Scientist: How does a nanobody hold on to a site that mixes a glycine-rich loop, positively charged side chains and hydrophobic patches? The target is the archaeal indolepyruvate oxidoreductase subunit IorB.

Target sequence: MKYNIQLVGVGGQGVLLASTVLGNAAVSEGLEVAMSEVHGMAQRGGSVQCSVRFGHEIYSPLIPAGGADLLLGFEPAETLRNITSVSQNSFIITNTSPIIPISVSIGQGVYPPLDEILDALRSVNEKVIAIDATARAIEAGRAITANAVLIGAIAAVKGFPLSRQRVLDALLDAVPTKAQDVNIRAFDLGYNEVKDR

Starting nanobody: EVQLLESGGGLVQPGGSLRLSCAASGFTPRIYFSSWVRQAPGKGPEWVSGIIDSSGVTYYADSVKGRFTISRDNSKNTLYLQMNSLRAEDTAVYYCAKELLDNDFGDDEYYRGQGTLVTVSS

This is the structural model for those sequences.
């Protein structure tokens, strides 16, 4: 069995932390893991892409076009930018809270409306789950826990091969002890939003 | 040195308005979530409203939706809360808070000012 996850977002959103949590959860289940990370050329706020592959006979972190079982987008426009990673059978989970680049803020570009982004994703793939992870993180107690919301959402995807408890344990190992309670709440909110889909 | 300085609190009658300000200084250029948190006498902190500094996306607690408006002036590095249709239950110390969303390196930075008192009473 092999499972391929493409994680995408903007620098600072916790994309690398989330990929590390998923990789560690897979190792804790005795699976082989390969991971890679690619950054855009911009300083802070540039594109970040992480791949996590786990299972048996994993020899490379590279996920071919259409080869992701799951695309997790921390930022809606970045999710759409990476749509070539998925096939029609893939799950797409996307955060709906944008990080608008400074170039757009000063009039040098355009950020598309969220509805247009979601329509574009749904035109390619039927398994699109949109979550306002920032809103759920605020509900949990801290906006910074939006990554935990998304990790919880992944753990609830139908057919996801890692157990909820292994993923949660890996998350809690990656955060300060003082932050464990808020991250559990954020994880649960994300998990519960997806678990019946 | 990081500082957050609230101002604009005071005594106001029910149905009145106030505008709170929070001047921020000493912050490095990172991705922040700026918010207002209030604490009524004898109660725990209650998050009121927030804004993602870079994108301007805003969030509101249900208790204040339609009455309060959060905004930012990036040129003055100042956060605002316009409070309209004030009620007695809005009486609290209002704190400006700034939270790092830039979490790729495990940072957990949360800053809160000293607060400004809002009293809604006839």
């Amino acid at each position: 069995m092999k499972y391929n996850i493409q994680l995408v977002g903007v620098g600072g959103q916790g994309v690398l932390l989330a990929s590390t949590v998923l990789g560690n959860a897979a190792v804790s289940e005795g699976l082989e893991v390969a991971m890679s990370e690619v950054h855009g050329m911009a300083q802070r706020g540039g594109s970040v892409q992480c791949s996590v592959r786990f299972g048996h006979e994993i020899y490379s972190p590279l996920i071919p076009a259409g080869g992701a079982d799951l695309l997790l987008g921390f930022e809606p426009a970045e999710t759409l930018r990476n749509i070539t990673s998925v096939s029609q059978n893939s799950f797409i989970i996307t955060n709906t809270s944008p990080i608008i680049p400074i170039s757009v803020s000063i009039g040098q570009g355009v950020y598309p409306p969220l509805d247009e982004i979601l329509d574009a994703l749904r035109s390619v793939n039927e398994k699109v789950i949109a979550i306002d992870a920032t809103a759920r993180a605020i509900e949990a107690g801290r906006a910074i826990t939006a990554n935990a919301v998304l990790i919880g959402a992944i753990a609830a995807v139908k057919g996801f091969p890692l157990s909820r408890q292994r993923v949660l344990d890996a998350l809690l190992d990656a955060v300060p002890t003082k932050a464990q309670d808020v991250n559990i709440r954020a994880f649960d909110l994300g998990y519960n939003e997806v678990k019946d889909r | 040195e990081v500082q957050l300085l609230e101002s604009g609190g005071g005594l106001v009658q029910p149905g009145g308005s106030l505008r709170l300000s929070c001047a921020a200084s000493g912050f490095t250029p990172r991705i922040y979530f700026s918010s207002w948190v209030r604490q009524a006498p004898g109660k725990g902190p209650e998050w009121v409203s927030g804004i993602i500094d870079s994108s301007g996306v805003t969030y509101y607690a249900d208790s204040v939706k339609g009455r309060f408006t959060i905004s930012r002036d990036n040129s003055k590095n100042t956060l605002y809360l316009q409070m309209n249709s004030l009620r007695a239950e809005d009486t609290a110390v209002y704190y400006c808070a700034k939270e790092l969303l830039d979490n790729d390196f495990g940072d957990d930075e949360y800053y809160r000012g000293q607060g400004t008192l809002v009293t809604v009473s006839s």

Colleague: The structures and outcomes here all come from computation, not from an assay. Each mutant is made from the best design so far, the template, and compared with it.

Scientist: After the swap of Y to Q at position 59, does binding to the target go down?

Colleague: Yes, predicted binding drops sharply, so Y59 stays. This CDR2 tyrosine hydrogen-bonds to target S97 and lies against D132, T134, A135 and I138. The mutant cannot be placed reliably, perhaps because glutamine lacks the ring's broad surface.

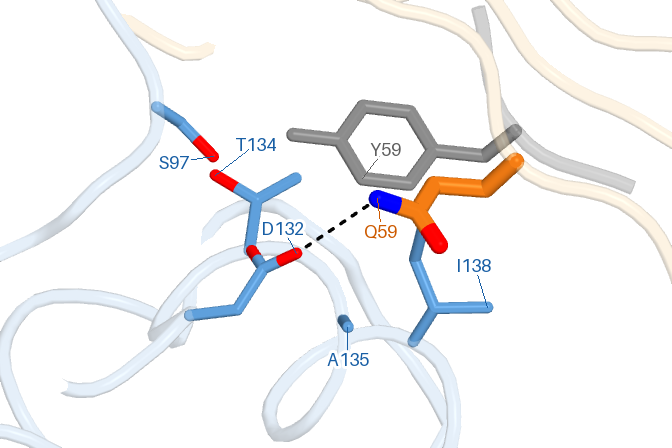
Y to Q at position 59, with the old side chain gray, the new one orange and target S97, D132, T134, A135 and I138 blue. In every panel, a dashed line is a polar contact in that particular model; the text counts only contacts that most of the models share.

Scientist: Is D to N at position 104, together with F to W at position 105, harmful or helpful?

Colleague: Helpful in the prediction, and both CDR3 swaps enter the template. F105 only grazes target R44, whereas tryptophan settles against target I144, T145, V175, P176 and A179. Binder D108 also gains a salt bridge to target K178. N104 gives up aspartate's hydrogen bonds to the target backbone at G12, G14 and V15. The new packing may outweigh that loss, but this mutant cannot separate the swaps.

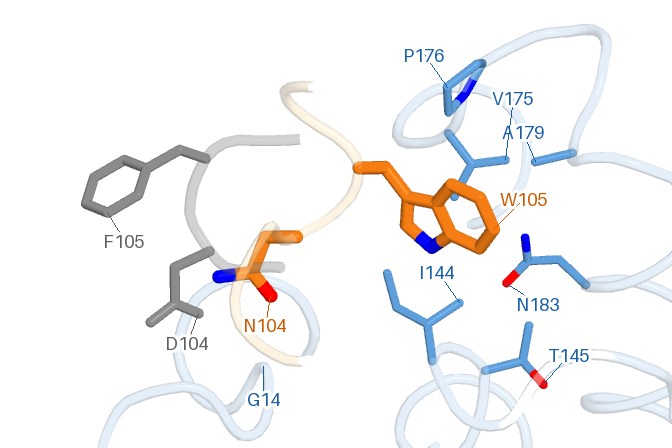
D to N at position 104 and F to W at position 105, old binder overlaid on the new pose, near target G14, I144, T145, V175, P176 and A179.

Scientist: Does W back to F at position 105 make the association less stable?

Colleague: Yes, the modelled association is less stable, so W105 stays. Phenylalanine keeps no lasting contact with the target. This isolates position 105 and suggests that the larger ring reaches hydrophobic surface that the smaller one misses.

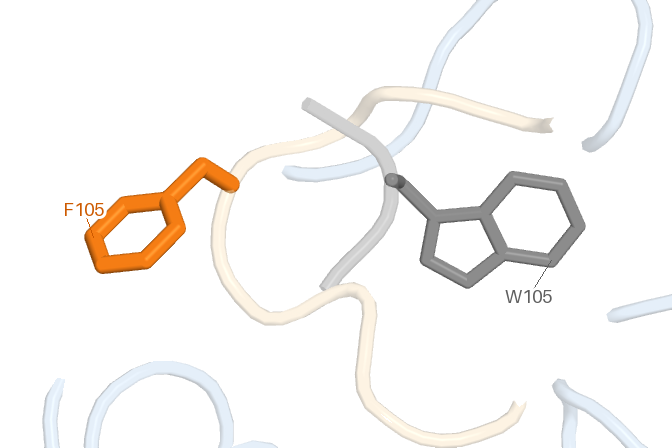
W to F at position 105, old binder overlaid on the new pose, with no target residue close enough to draw.

Scientist: After G to Q at position 106, does binding go down?

Colleague: No, predicted binding goes up, and Q106 joins the template. Neither residue touches the target consistently here, so contacts don't explain the gain. Replacing a flexible glycine might steady CDR3.

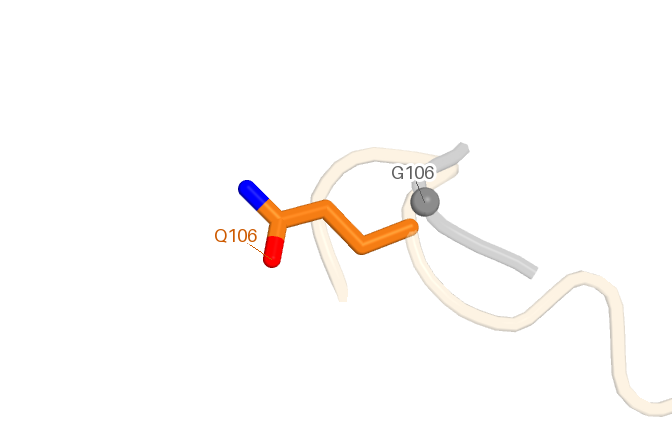
G to Q at position 106, with no target residue close enough to draw.

Scientist: Is F to Q at position 33 harmful or helpful to the complex?

Colleague: Very harmful, by the prediction, so the template keeps F33. This CDR1 ring rests on target I138 and A143, and the mutant has no trustworthy bound arrangement. A polar amide is probably a poor match for those nonpolar side chains.

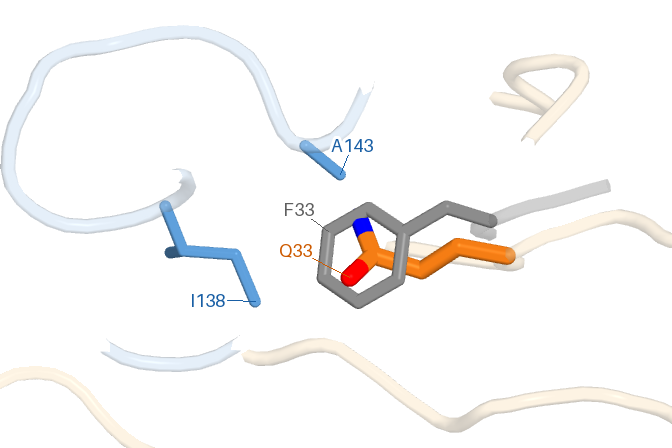
F to Q at position 33, beside target I138 and A143.

Scientist: Do S to F at position 55 and Y to Q at position 59 together make the association less stable?

Colleague: Yes, it is predicted to be far less stable, and neither swap is kept. In CDR2, position 55 trades contact with target P98 for I99 and I100. Q59 retains only target I138, losing the tyrosine's other packing and its hydrogen bond, which in this template goes to D132. Since Q59 alone hurts the starting design, it is the likely cause, and F55's own effect is unknown.

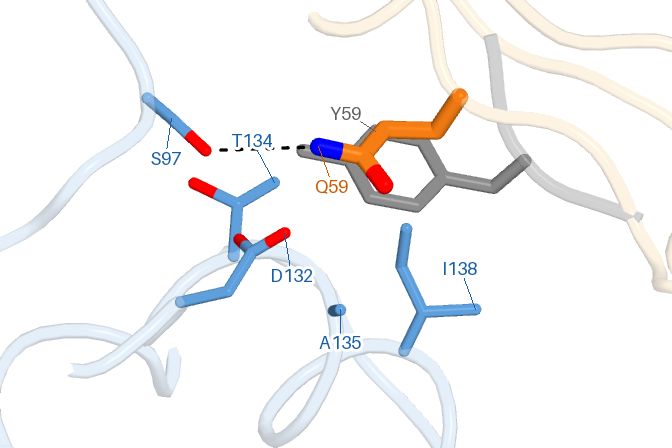
Y to Q at position 59, with target S97, D132, T134, A135 and I138.

Scientist: After E to Y at position 99, does binding go down?

Colleague: Yes, computed binding falls steeply, so E99 stays. This CDR3 glutamate forms a salt bridge with target R142 and hydrogen bonds to the backbone of A143 and I144. With tyrosine, the binder's placement is uncertain. Presumably a bulky neutral ring cannot stand in for the carboxylate.

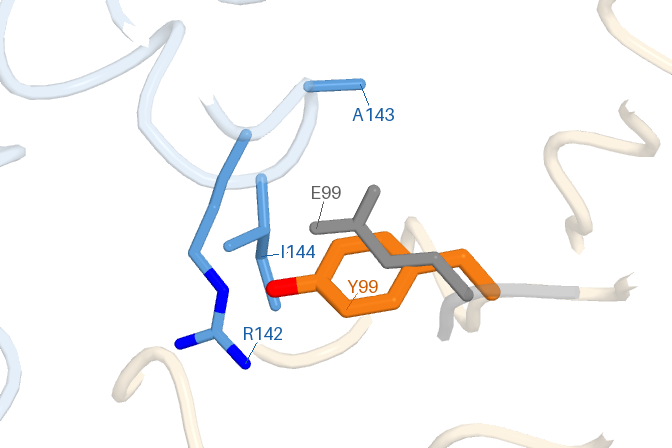
E to Y at position 99, near target R142, A143 and I144.

Scientist: Is S to G at position 54 harmful or helpful?

Colleague: Neither; the prediction is roughly neutral, and the template is unchanged. This CDR2 serine only brushes target I99 and I100, and glycine still brushes I100, so there seems little to lose.

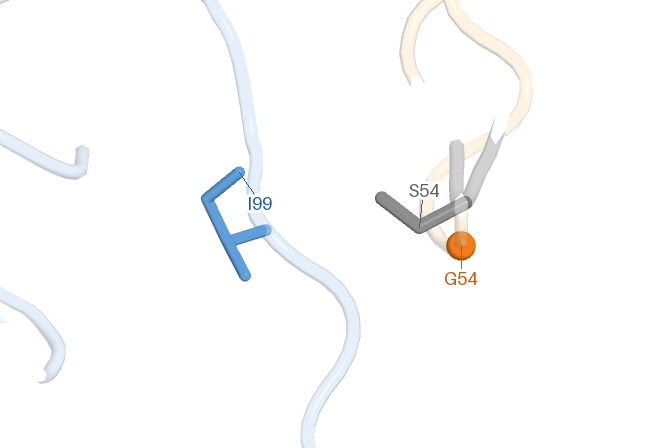
S to G at position 54, beside target I99.

Scientist: Does Y to L at position 59 make the association less stable?

Colleague: Yes, much less stable as modelled, so tyrosine remains. The leucine mutant finds no convincing fit. Leucine is hydrophobic, but it has neither a flat ring nor a hydroxyl for target D132, so hydrophobicity alone appears insufficient.

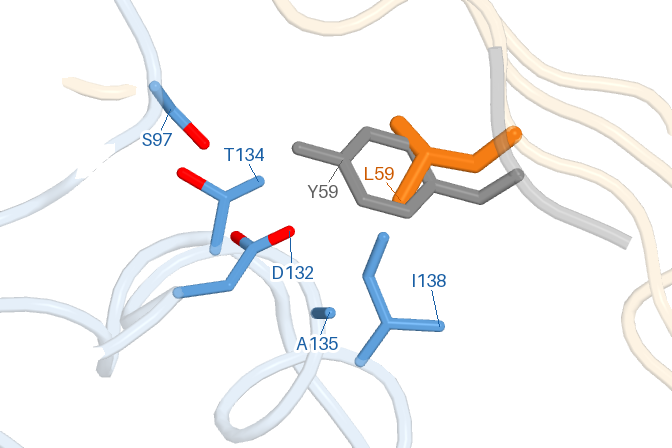
Y to L at position 59, with target S97, D132, T134, A135 and I138.

Scientist: After Y to I at position 59, does binding go down?

Colleague: Yes, predicted binding goes far down, and the swap is dropped. Again there is no dependable complex to inspect. Like glutamine and leucine, branched isoleucine probably cannot reproduce tyrosine's combination of reach, packing and hydrogen bonding.

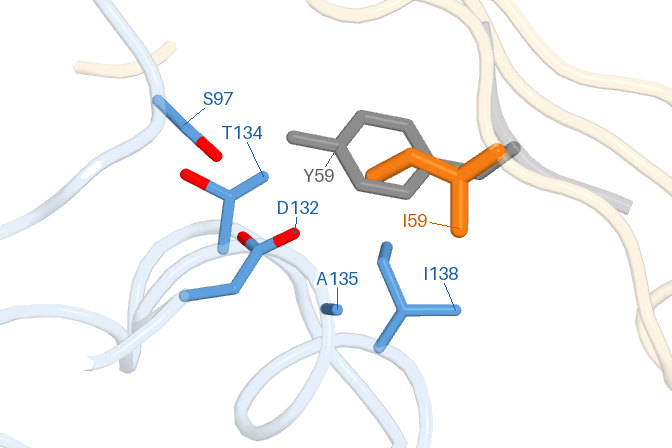
Y to I at position 59, with target S97, D132, T134, A135 and I138.

Scientist: Is R to W at position 30 harmful or helpful?

Colleague: Harmful in the prediction, so R30 stays. In CDR1, arginine sits near target R44, another positive charge, while tryptophan lies against target I102 and S105. Binder S54 gains a hydrogen bond to the backbone of target I100, and binder L100 meets target R44, although binder E99 loses its packing against target R142. These changes look mostly favorable and don't readily explain the result.

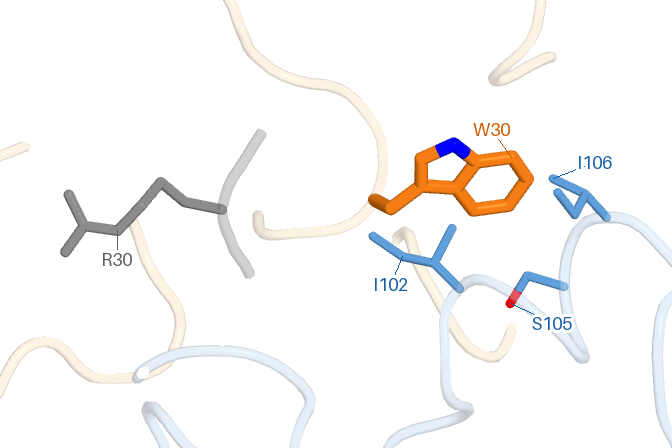
R to W at position 30, old binder overlaid on the new pose, near target I102, S105 and I106.

Scientist: Does N to I at position 103 make the association less stable?

Colleague: Yes, the computed association weakens, so N103 stays. This CDR3 asparagine only skims target G12 and I144. Isoleucine presses against target G12, Q13, G14 and I144, and its backbone hydrogen-bonds to N147, but binder W105 loses contact with target T145. Covering polar backbone with a nonpolar side chain may cost more than the extra packing returns.

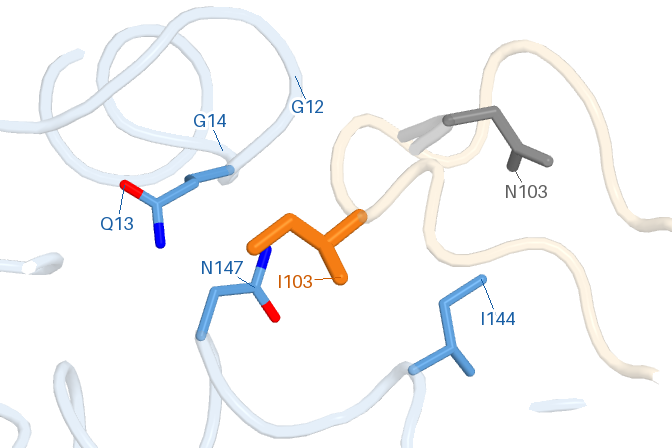
N to I at position 103, old binder overlaid on the new pose, with target G12, Q13, G14, I144 and N147.

Scientist: After N to E at position 104, does binding go down?

Colleague: No, it is predicted to go up, and E104 enters the template. Asparagine hardly reaches target Q13, whereas glutamate hydrogen-bonds to the target backbone at G12, G14, V15, L16 and L17, and its own backbone bonds to G12 and N147. Here the glycine-rich loop runs into a helix, where exposed backbone NH groups probably welcome a negative charge. Binder W105 also shifts from target I144 toward L16 and L17, among other rearrangements.

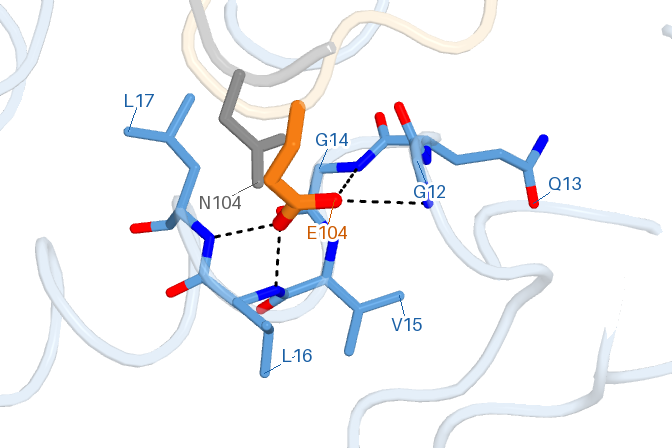
N to E at position 104, with target G12, Q13, G14, V15, L16 and L17.

Scientist: Is D to A at position 108 harmful or helpful?

Colleague: Harmful, as modelled, so D108 is retained. In this template the CDR3 aspartate forms a salt bridge with target R142, while alanine makes no persistent contact. Losing the charge pair is the likely cost.

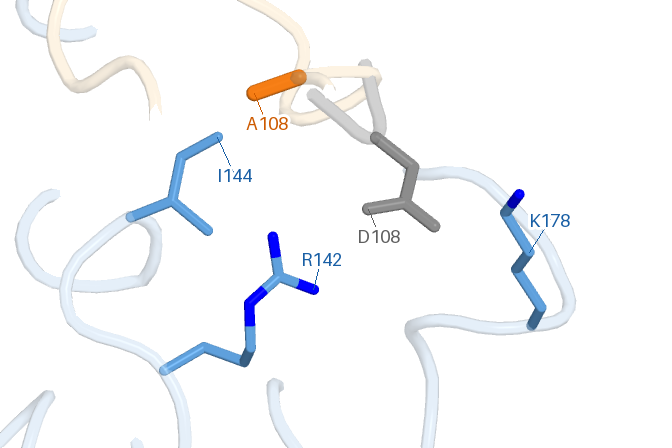
D to A at position 108, near target R142, I144 and K178.

Scientist: Do E to M at position 104 and Q to W at position 106 together make the association less stable?

Colleague: Yes, predicted stability falls, and neither is kept. Methionine loses glutamate's hydrogen-bond network and only grazes target G12 and L17. Binder Q106 by now hydrogen-bonds to target N147 and N183, and tryptophan exchanges those bonds for wider packing that includes I144, P176 and A179. Binder W105 also loses target L17. The missing polar bonds plausibly matter, but neither swap can be blamed alone.

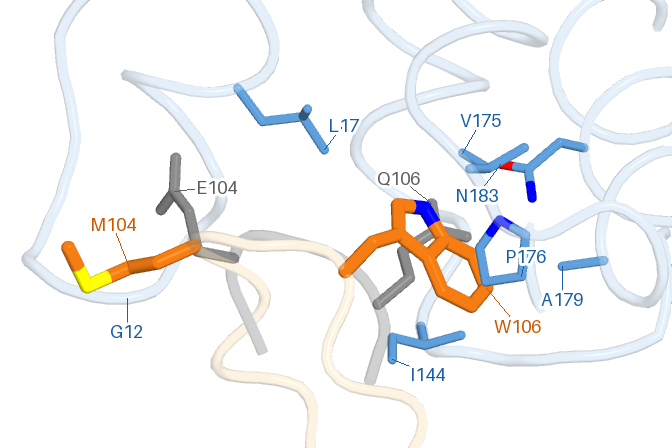
E to M at position 104 and Q to W at position 106, with target G12, L17, I144, V175, P176, A179 and N183.

Scientist: After S to N at position 54, does binding go down?

Colleague: No, computed binding rises, and this mutant becomes the template. Serine scarcely meets target I100, while asparagine nestles against I99 and I100 and hydrogen-bonds to the I100 backbone. That extra reach seems to outweigh the loss of packing between binder D102 and target G12.

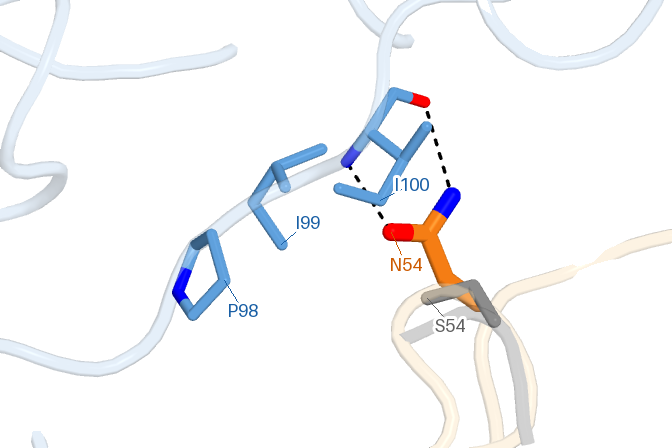
S to N at position 54, beside target P98, I99 and I100.

Scientist: Which design is best overall?

Colleague: That template, which is predicted to bind far better than the start, in a confidently modelled complex. It carries S to N at position 54, D to E at position 104, F to W at position 105 and G to Q at position 106.

Final sequence: EVQLLESGGGLVQPGGSLRLSCAASGFTPRIYFSSWVRQAPGKGPEWVSGIIDNSGVTYYADSVKGRFTISRDNSKNTLYLQMNSLRAEDTAVYYCAKELLDNEWQDDEYYRGQGTLVTVSS

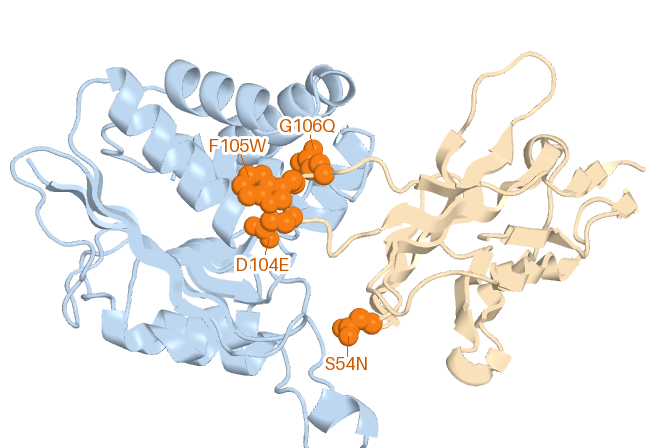
The whole final complex, target pale blue and binder pale orange, with side chains that differ from the start as orange spheres.

Scientist: What does this target want from a binder?

Colleague: The predictions favor aromatic rings on its hydrophobic patches: binder F33 and Y59 around target I138, and binder W105, which ends up against target L16 and L17. They also favor carboxylates in CDR3: E99 for target R142 and the neighboring backbone, E104 for the glycine-rich loop, and D108 for target R142 or, in the final design, K178. Amides suit binder positions 54 and 106, where they end up making hydrogen bonds.

They argue against replacing those rings with smaller side chains, removing those charges, or putting tryptophan at position 30 or isoleucine at position 103. Added hydrophobic contact does not reliably improve predicted binding here, particularly where the target offers polar backbone.